# Fitting a nanobody to the strands of YabP

How does a binder grip a surface where oily side chains sit among charged ones? This site on YabP, a bacterial sporulation protein, mixes isoleucine, leucine and methionine with lysine and glutamate along two stretches of strand and the adjoining loops. Burying the oily groups is favorable, but any charge or backbone group that loses water needs a new partner.

Target sequence: MEFEHKMEGQTQIVTLKNRKNLEITGIKKIESLNSEEFFIHTNLGDMLVRGEQLEMQHLDIEKGILWINGLVYSIEYVESLKKNKNKSSFMGKLFK

Starting nanobody: EVQLVESGGGLVQAGGSLRLSCVASGIPDFKPLQAWYRQPPGNERDWVATITGVQVTYADSVKGRFTVSRDNAKNTLYLQMNSLEPEDTATYYCWDQEYQIWGQGTLVTVSS

Predicted structure:
Amino acid sequence: MEFEHKMEGQTQIVTLKNRKNLEITGIKKIESLNSEEFFIHTNLGDMLVRGEQLEMQHLDIEKGILWINGLVYSIEYVESLKKNKNKSSFMGKLFK
Amino acid sequence: EVQLVESGGGLVQAGGSLRLSCVASGIPDFKPLQAWYRQPPGNERDWVATITGVQVTYADSVKGRFTVSRDNAKNTLYLQMNSLEPEDTATYYCWDQEYQIWGQGTLVTVSS
Repeated sequence: MEFEHKMEGQTQIVTLKNRKNLEITGIKKIESLNSEEFFIHTNLGDMLVRGEQLEMQHLDIEKGILWINGLVYSIEYVESLKKNKNKSSFMGKLFK
Repeated sequence: EVQLVESGGGLVQAGGSLRLSCVASGIPDFKPLQAWYRQPPGNERDWVATITGVQVTYADSVKGRFTVSRDNAKNTLYLQMNSLEPEDTATYYCWDQEYQIWGQGTLVTVSS
């Protein structure tokens, strides 16, 4: 199973300005969030945003647009095998 | 069969307060994420606030004036609106992420 074939025709833009202003399109669902992590379901796969003092600045559910403000450490697409491992490790310590 | 019903809207003078309620039916409980939106007359629907667990995030235009709370035992989401301004005039909607549903809205009119 190749993720490239699943992603054909799907569009997402991730814009990070000054490591502080993050805009993500293609948002389907926000699984969890707090000041250190956002775990997000997107049209191109699940995404984990880690940082410090993260705050949702805007959420347009109808257009699937999310703005996050704060100091961004990392933006990671979470694959199926990593997702199971990460979910067990991280979600056990995060609110749901 | 899952429904959200907003209530508590009405006419209030500038500087006044209102408390909106959003009651969910057809679900066992609220989880994990709900939001308030508002649609001013003639404009698009704007995000007001999101609640997840015990954390709430607000749009800049309402910070310090609006407070969201949730009573999971009653499947009810609240929006406490203080220091209301005419620009807060809108139909207010609650939204549930799990079921991807909107309420029918409750109209808030703030007169000067």

Every structure and binding change here comes from computer prediction, with nothing measured in the lab. Residues are numbered sequentially along each chain, not by an antibody scheme.

The starting binder uses both its CDR loops and its framework, where Trp47 lies across target Met56 to Leu59 and Tyr37 hydrogen-bonds to the backbone of target Leu59. Each trial edits the running best, initially this design, and is compared with it. Only improvements carry forward.

## Trial 1: P32K and W95Y

Problem: Do P32K and W95Y weaken binding?

Solution: Yes, predicted binding is far weaker. Binder Pro32 in CDR1 has no lasting contact, while Trp95 in CDR3 rests on target Ile61. The variant has no reliable placement on the target. A smaller ring may cover Ile61 poorly, or losing proline may loosen CDR1.

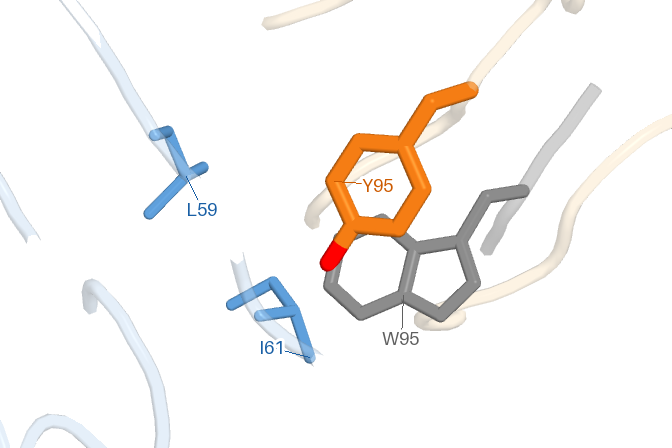
W95Y near target Leu59 and Ile61, with the old side chain gray, the new one orange and target residues blue. Throughout, dashed lines are the polar contacts of just the one model drawn; the text goes by what most predictions agree on, which may be fewer bonds.

## Trial 2: L33A and E98I

Problem: Might L33A with E98I make a weaker binder?

Solution: Yes, a much weaker one in the prediction. Binder Leu33 in CDR1 leans on target Ile30, and Glu98 in CDR3 forms a salt bridge with target Lys29. No trustworthy complex emerges. Alanine has little reach and isoleucine has no charge, so either edit could be responsible.

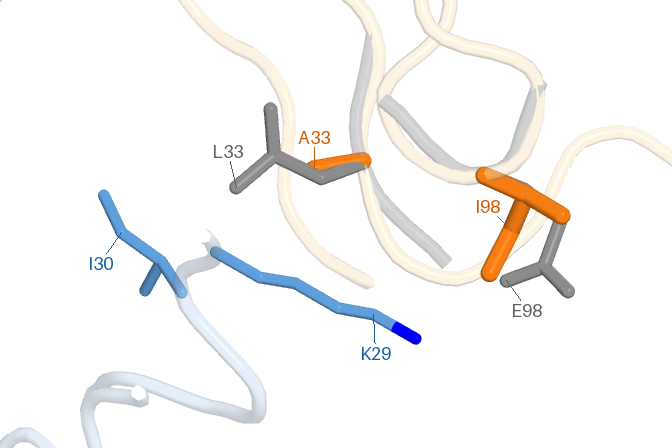
L33A and E98I laid onto the earlier pose, beside target Lys29 and Ile30.

## Trial 3: T52M and Q97T

Problem: Is the T52M, Q97T variant better, worse or tied?

Solution: Far worse, as computed. Binder Thr52 in CDR2 touches target Leu33. Binder Gln97 in CDR3 lies along target Lys29 and Ile30 and hydrogen-bonds to the Ile30 backbone. The variant's placement is uncertain. Threonine may be too short to make that bond, though Met52 could also contribute.

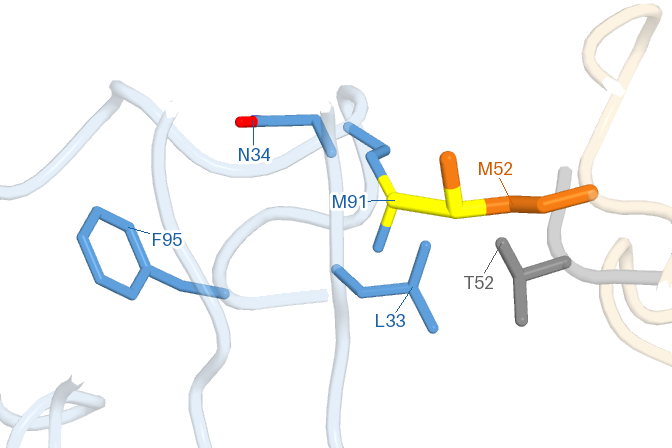
T52M with target Leu33, Asn34, Met91 and Phe95.

## Trial 4: L33M and Q97W

Problem: Any binding benefit from L33M and Q97W?

Solution: None; they are a large predicted liability. Both edits alter side chains that meet target Ile30, and no dependable pose results. Methionine stays oily but is more flexible, while tryptophan replaces a slender hydrogen-bonding amide with a bulky ring that may not fit.

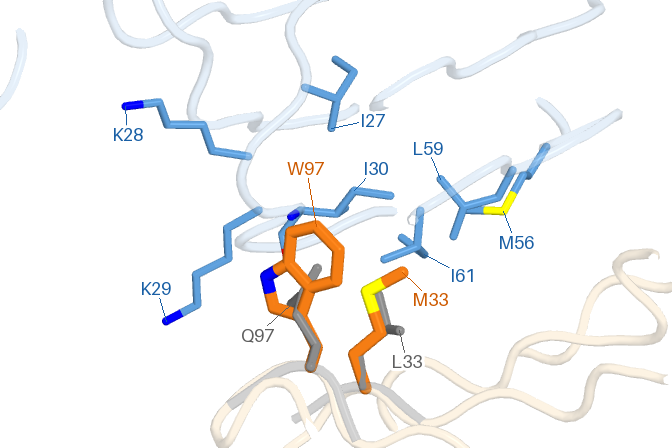
Q97W and L33M laid onto the earlier pose, near target Ile27 to Ile30, Met56, Leu59 and Ile61.

## Trial 5: T52S and T57I

Problem: Are T52S and T57I an upgrade?

Solution: No, a predicted downgrade. In CDR2, binder Ser52 keeps threonine's contact with target Leu33, and Ile57 extends from target Met56 to Glu55. Framework Trp102 also gains target Ile61. These added contacts do not explain the decline.

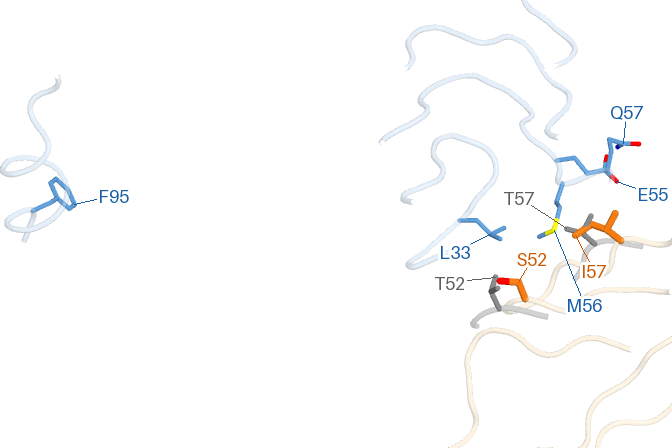
T57I and T52S with target Leu33, Glu55, Met56, Gln57 and Phe95.

## Trial 6: L33N and Q55A

Problem: Are L33N and Q55A likely to hurt the interaction?

Solution: Yes, they are expected to hurt it badly. Beforehand, binder Leu33 meets target Ile30, and binder Gln55 in CDR2 meets target Asn34. Afterwards, the binder cannot be placed reliably. Asparagine's polar amide plausibly suits Ile30 poorly, and alanine may fall short of Asn34.

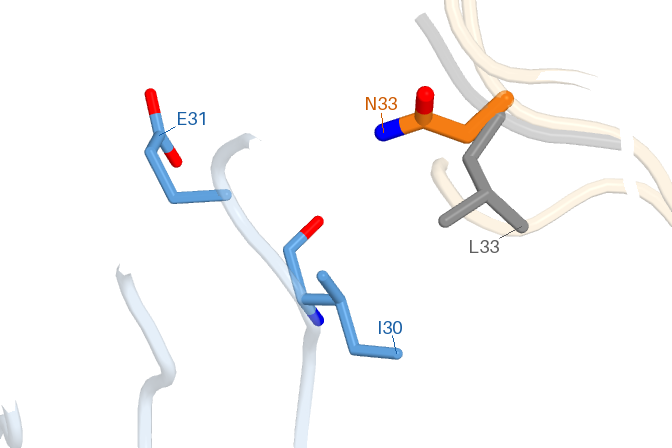
L33N laid onto the earlier pose, beside target Ile30 and Glu31.

## Trial 7: T57A and Y99D

Problem: Do T57A and Y99D make a weaker binder?

Solution: No, a stronger one by prediction. Binder Ala57 retains threonine's contact with target Met56, and binder Val54 now touches target Asn34. Position 99 in CDR3 makes no persistent contact as tyrosine or aspartate. CDR2 may settle differently, but the contacts cannot assign the credit. Both edits enter the running best.

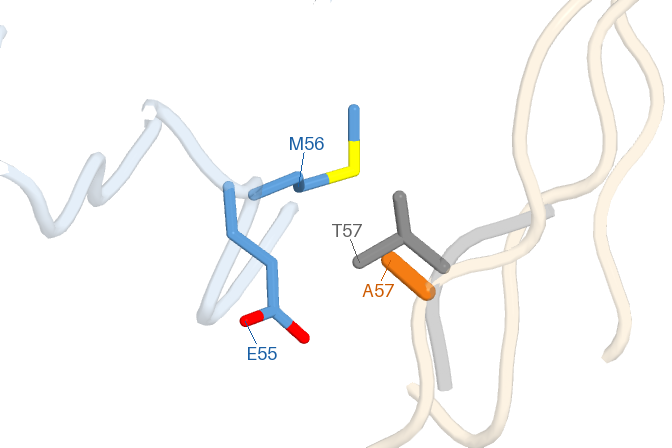
T57A beside target Glu55 and Met56.

## Trial 8: Q97R and E98T

Problem: Might Q97R with E98T weaken binding?

Solution: Yes, modelled binding is much weaker. The edits replace binder Gln97, which bonds to the target Ile30 backbone, and Glu98, which pairs with target Lys29. No credible pose remains. Removing a negative charge and adding a positive one beside that lysine probably turns attraction into repulsion.

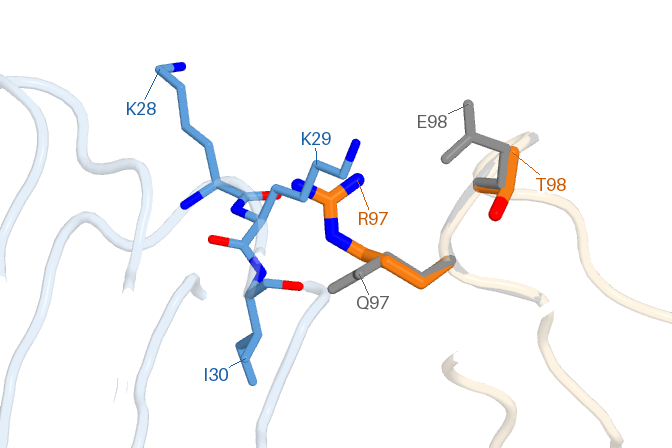
Q97R and E98T laid onto the earlier pose, near target Lys28, Lys29 and Ile30.

## Trial 9: T52F and Q55N

Problem: Does the T52F, Q55N variant count as better, worse or tied?

Solution: Better, in the prediction. Binder Thr52 touches only target Leu33, whereas Phe52 spreads over Glu31, Ser32 and Leu33. Binder Gln55, by now resting on target Leu33, becomes an asparagine that hydrogen-bonds to that residue's backbone and also touches Asn34. Binder Val54 loses Asn34.

A flat ring covering the strand and a short amide satisfying its backbone could each help. Both join the running best.

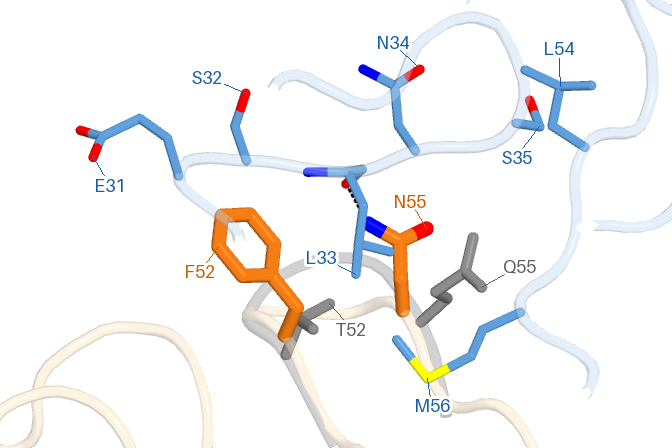
Q55N and T52F with target Glu31 to Ser35, Leu54 and Met56.

## Trial 10: T50Y and Q100Y

Problem: Any binding benefit from T50Y and Q100Y?

Solution: None; the predicted cost is large. In CDR2, binder Tyr50 adds target Leu33 to threonine's Met56 contact. In CDR3, Gln100 only grazes target Lys28, while Tyr100 lies against Ile61 and hydrogen-bonds to its backbone. However, binder Trp47 loses target Leu59 and Ala57 loses Met56, suggesting that the new rings displace useful contacts.

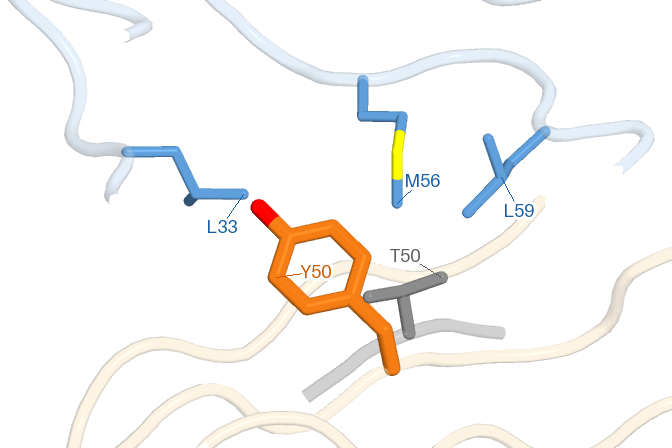
T50Y among target Leu33, Met56 and Leu59.

## Trial 11: T50D and A57P

Problem: Are T50D and A57P an upgrade?

Solution: No, a steep computed downgrade. Binder Thr50 and Ala57 both touch target Met56, and their replacements leave no convincing complex. Aspartate would press a charge against an oily side chain, while proline could distort the CDR2 backbone.

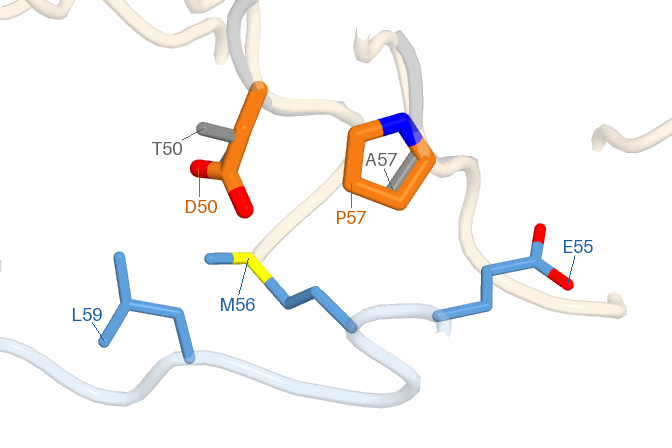
T50D and A57P laid onto the earlier pose, near target Glu55, Met56 and Leu59.

## Trial 12: F52G and A57T

Problem: Are F52G and A57T likely to harm the interaction?

Solution: Yes, severely, according to the prediction. Binder Gly52 gives up the ring's whole hold on target Glu31 to Leu33. Thr57 keeps target Met56 and adds Glu55. The lost ring is the likelier cause, although this trial also reverses an edit from trial 7.

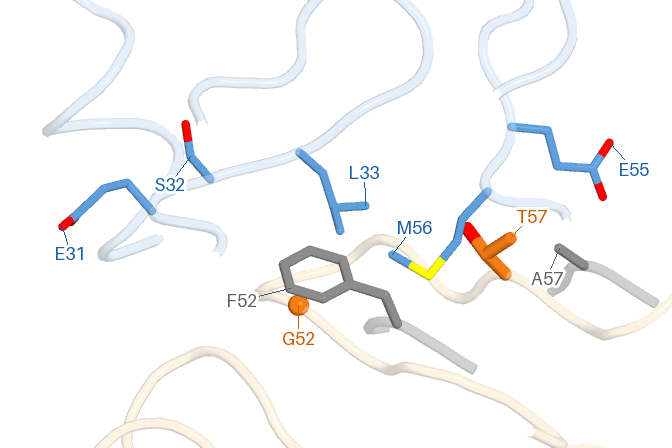
A57T and F52G with target Glu31 to Leu33, Glu55 and Met56.

## Trial 13: T50I and A57Y

Problem: Do T50I and A57Y weaken binding?

Solution: Yes, predicted binding drops sharply. Binder Ile50 keeps target Met56 and gains Leu59, while Tyr57 reaches beyond Met56 to target Leu33 and Glu55. Binder Trp47 again loses Leu59, as in trial 10. Enlarging position 50 may crowd that tryptophan, though this pair does not separate the edits.

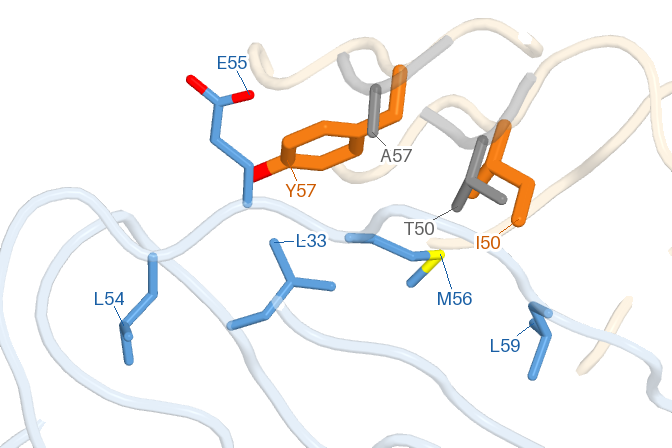
A57Y and T50I with target Leu33, Leu54 to Met56 and Leu59.

## Trial 14: F52L and Q97R

Problem: Might F52L with Q97R make a weaker binder?

Solution: Yes, a far weaker one as modelled. The edits replace the binder's ring over target Glu31 to Leu33 and its amide at the Ile30 backbone. The pose becomes unreliable, as with every Gln97 replacement so far, so the glutamine's loss is a reasonable suspect.

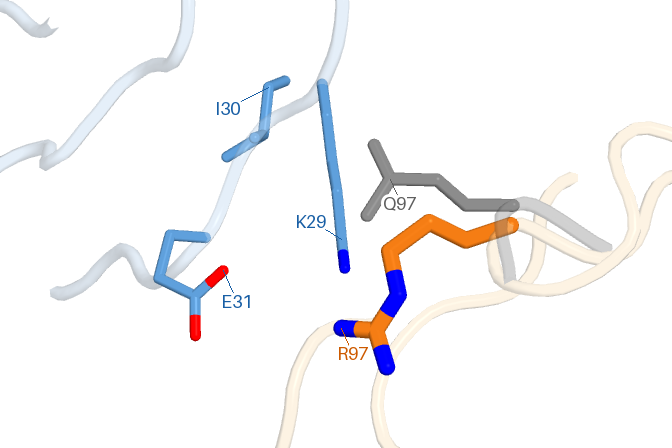
Q97R laid onto the earlier pose, beside target Lys29, Ile30 and Glu31.

## Trial 15: L33F and F52L

Problem: Is the L33F, F52L variant better, worse or tied?

Solution: Worse, by prediction. Binder Phe33 keeps target Ile30 and adds Met56 and Leu59. Leu52 holds target Ser32 and Leu33 but loses Glu31. Reduced strand coverage or crowding by Phe33 could explain the decline. Since F52L permits a pose here, suspicion in trial 14 falls further on Q97R.

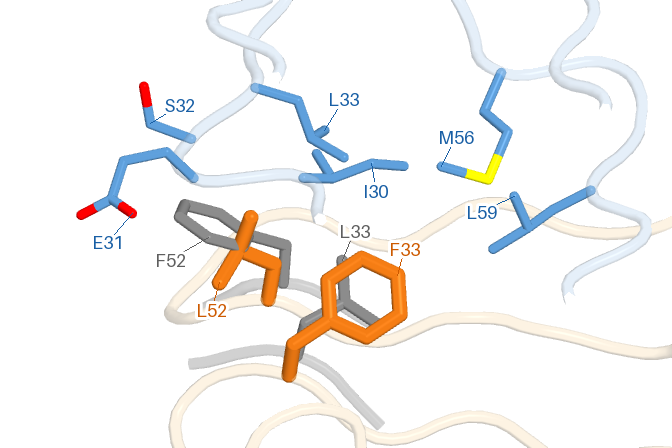
F52L and L33F with target Ile30 to Leu33, Met56 and Leu59.

## Trial 16: L33F and N55E

Problem: Any binding benefit from L33F and N55E?

Solution: None; they are a predicted liability. Binder Phe33 reaches past target Ile30 to Leu33, Met56 and Leu59. Binder Glu55 still touches target Leu33 and Asn34, but asparagine's backbone hydrogen bond disappears, and a carboxylate cannot donate one as an amide can. That loss may matter, although L33F is shared with the previous setback.

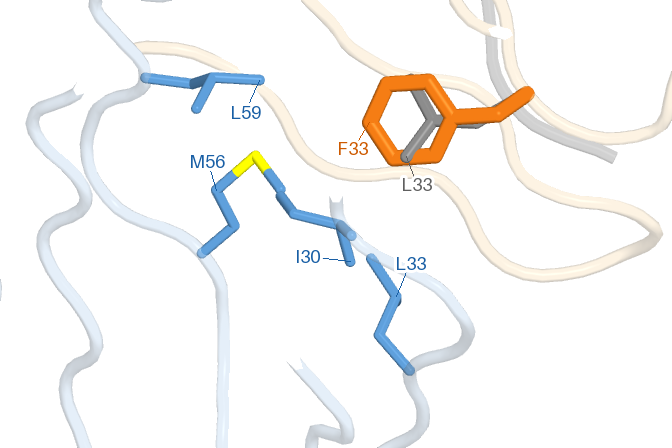
L33F among target Ile30, Leu33, Met56 and Leu59.

## Trial 17: V54S and A57Y

Problem: Are V54S and A57Y an upgrade?

Solution: Yes, a predicted upgrade. Binder position 54 in CDR2 keeps no regular contact as valine or serine. Where Ala57 meets only target Met56, Tyr57 spans Leu33, Glu55 and Met56, plausibly shielding the oily residues with its ring.

Tyr57 makes the same contacts in trial 13, which points toward T50I, or its combination with tyrosine, as the trouble there. Ser54 may also help indirectly. Both edits pass into the running best.

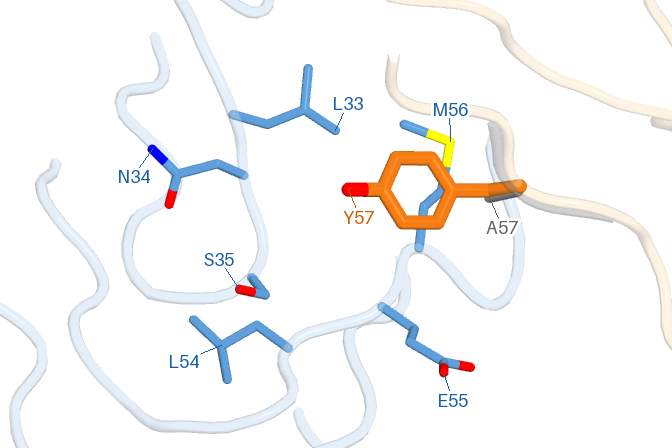
A57Y with target Leu33 to Ser35 and Leu54 to Met56.

## Trial 18: V56T and Q100S

Problem: Are V56T and Q100S likely to hurt the interaction?

Solution: No, computed binding stays about the same. Binder position 56 in CDR2 has no sustained contact before or after, and Ser100 gives up only a glancing touch on target Lys28. These side chains appear to contribute little. The running best is unchanged.

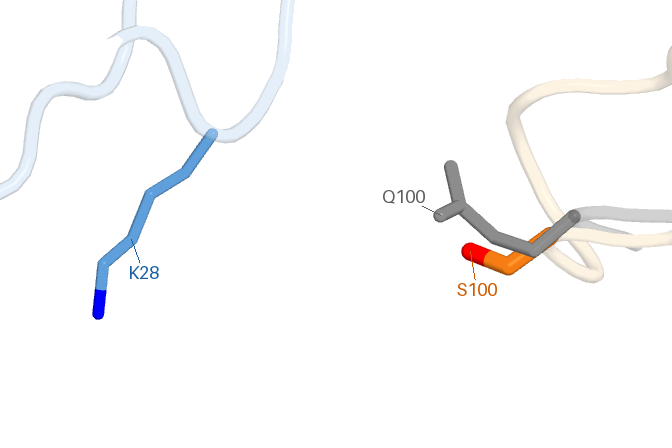
Q100S near target Lys28.

## Trial 19: L33I and Q100Y

Problem: Do L33I and Q100Y make a weaker binder?

Solution: Yes, much weaker in the prediction. Binder Ile33 still meets target Ile30, and Tyr100 merely brushes target Lys28 and Ile61, much as glutamine brushes Lys28. The contacts do not explain so large a drop. Q100Y also features in the loss in trial 10, but neither trial isolates it.

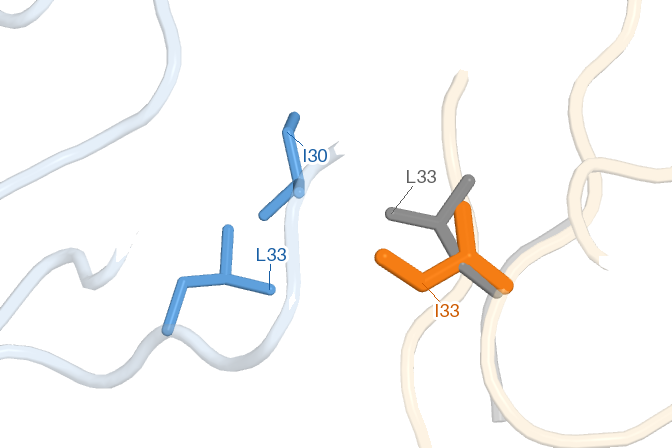
L33I beside target Ile30 and Leu33.

## The overall best design

The design from trial 17 is the overall best, with a confidently modelled interface and far better predicted binding than the start. It carries T52F, V54S, Q55N, T57Y (by way of alanine) and Y99D.

Final sequence: EVQLVESGGGLVQAGGSLRLSCVASGIPDFKPLQAWYRQPPGNERDWVATIFGSNVYYADSVKGRFTVSRDNAKNTLYLQMNSLEPEDTATYYCWDQEDQIWGQGTLVTVSS

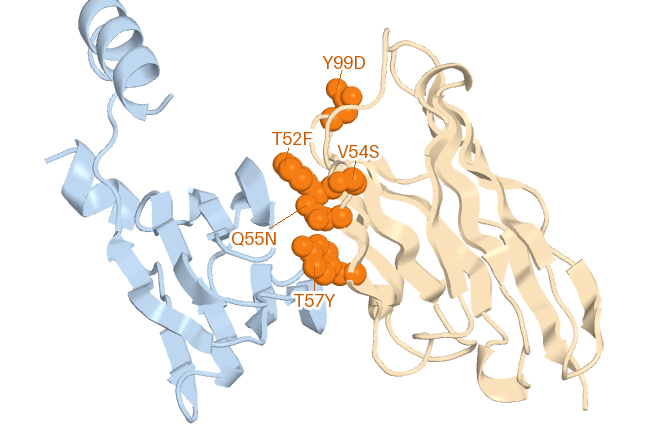
The whole final complex, with the target pale blue, the binder pale orange and side chains that differ from the start as orange spheres.

## What this target wants from a binder

The predictions favor aromatic cover from CDR2: binder Phe52 over target Glu31 to Leu33, and Tyr57 over target Leu33, Glu55 and Met56. Beside them, they favor a small Thr50 against target Met56. Asn55 arrives with an improvement, but its backbone bond is not among the final contacts, so its role is less certain.

Around target Lys29 and Ile30, they favor the original trio: an oily Leu33, a Gln97 amide for the backbone and an acidic Glu98 for the lysine. Every variant altering one of these fares worse, though always alongside a second edit.

The binder's other aromatics complete the modelled interface. Trp47 covers target Met56 to Leu59, Tyr37 bonds to the Leu59 backbone, and Tyr37, Trp95 and Trp102 gather around target Ile61. Binder Glu44 pairs with target Lys63, and binder Asp60 hydrogen-bonds to target Gln57.

The predictions argue against bulk or charge at binder position 50, shrinking Phe52, placing positive charge near target Lys29 and, tentatively, tyrosine at position 100. Extra contacts alone are a poor guide, especially when they cost Trp47 its hold on target Leu59.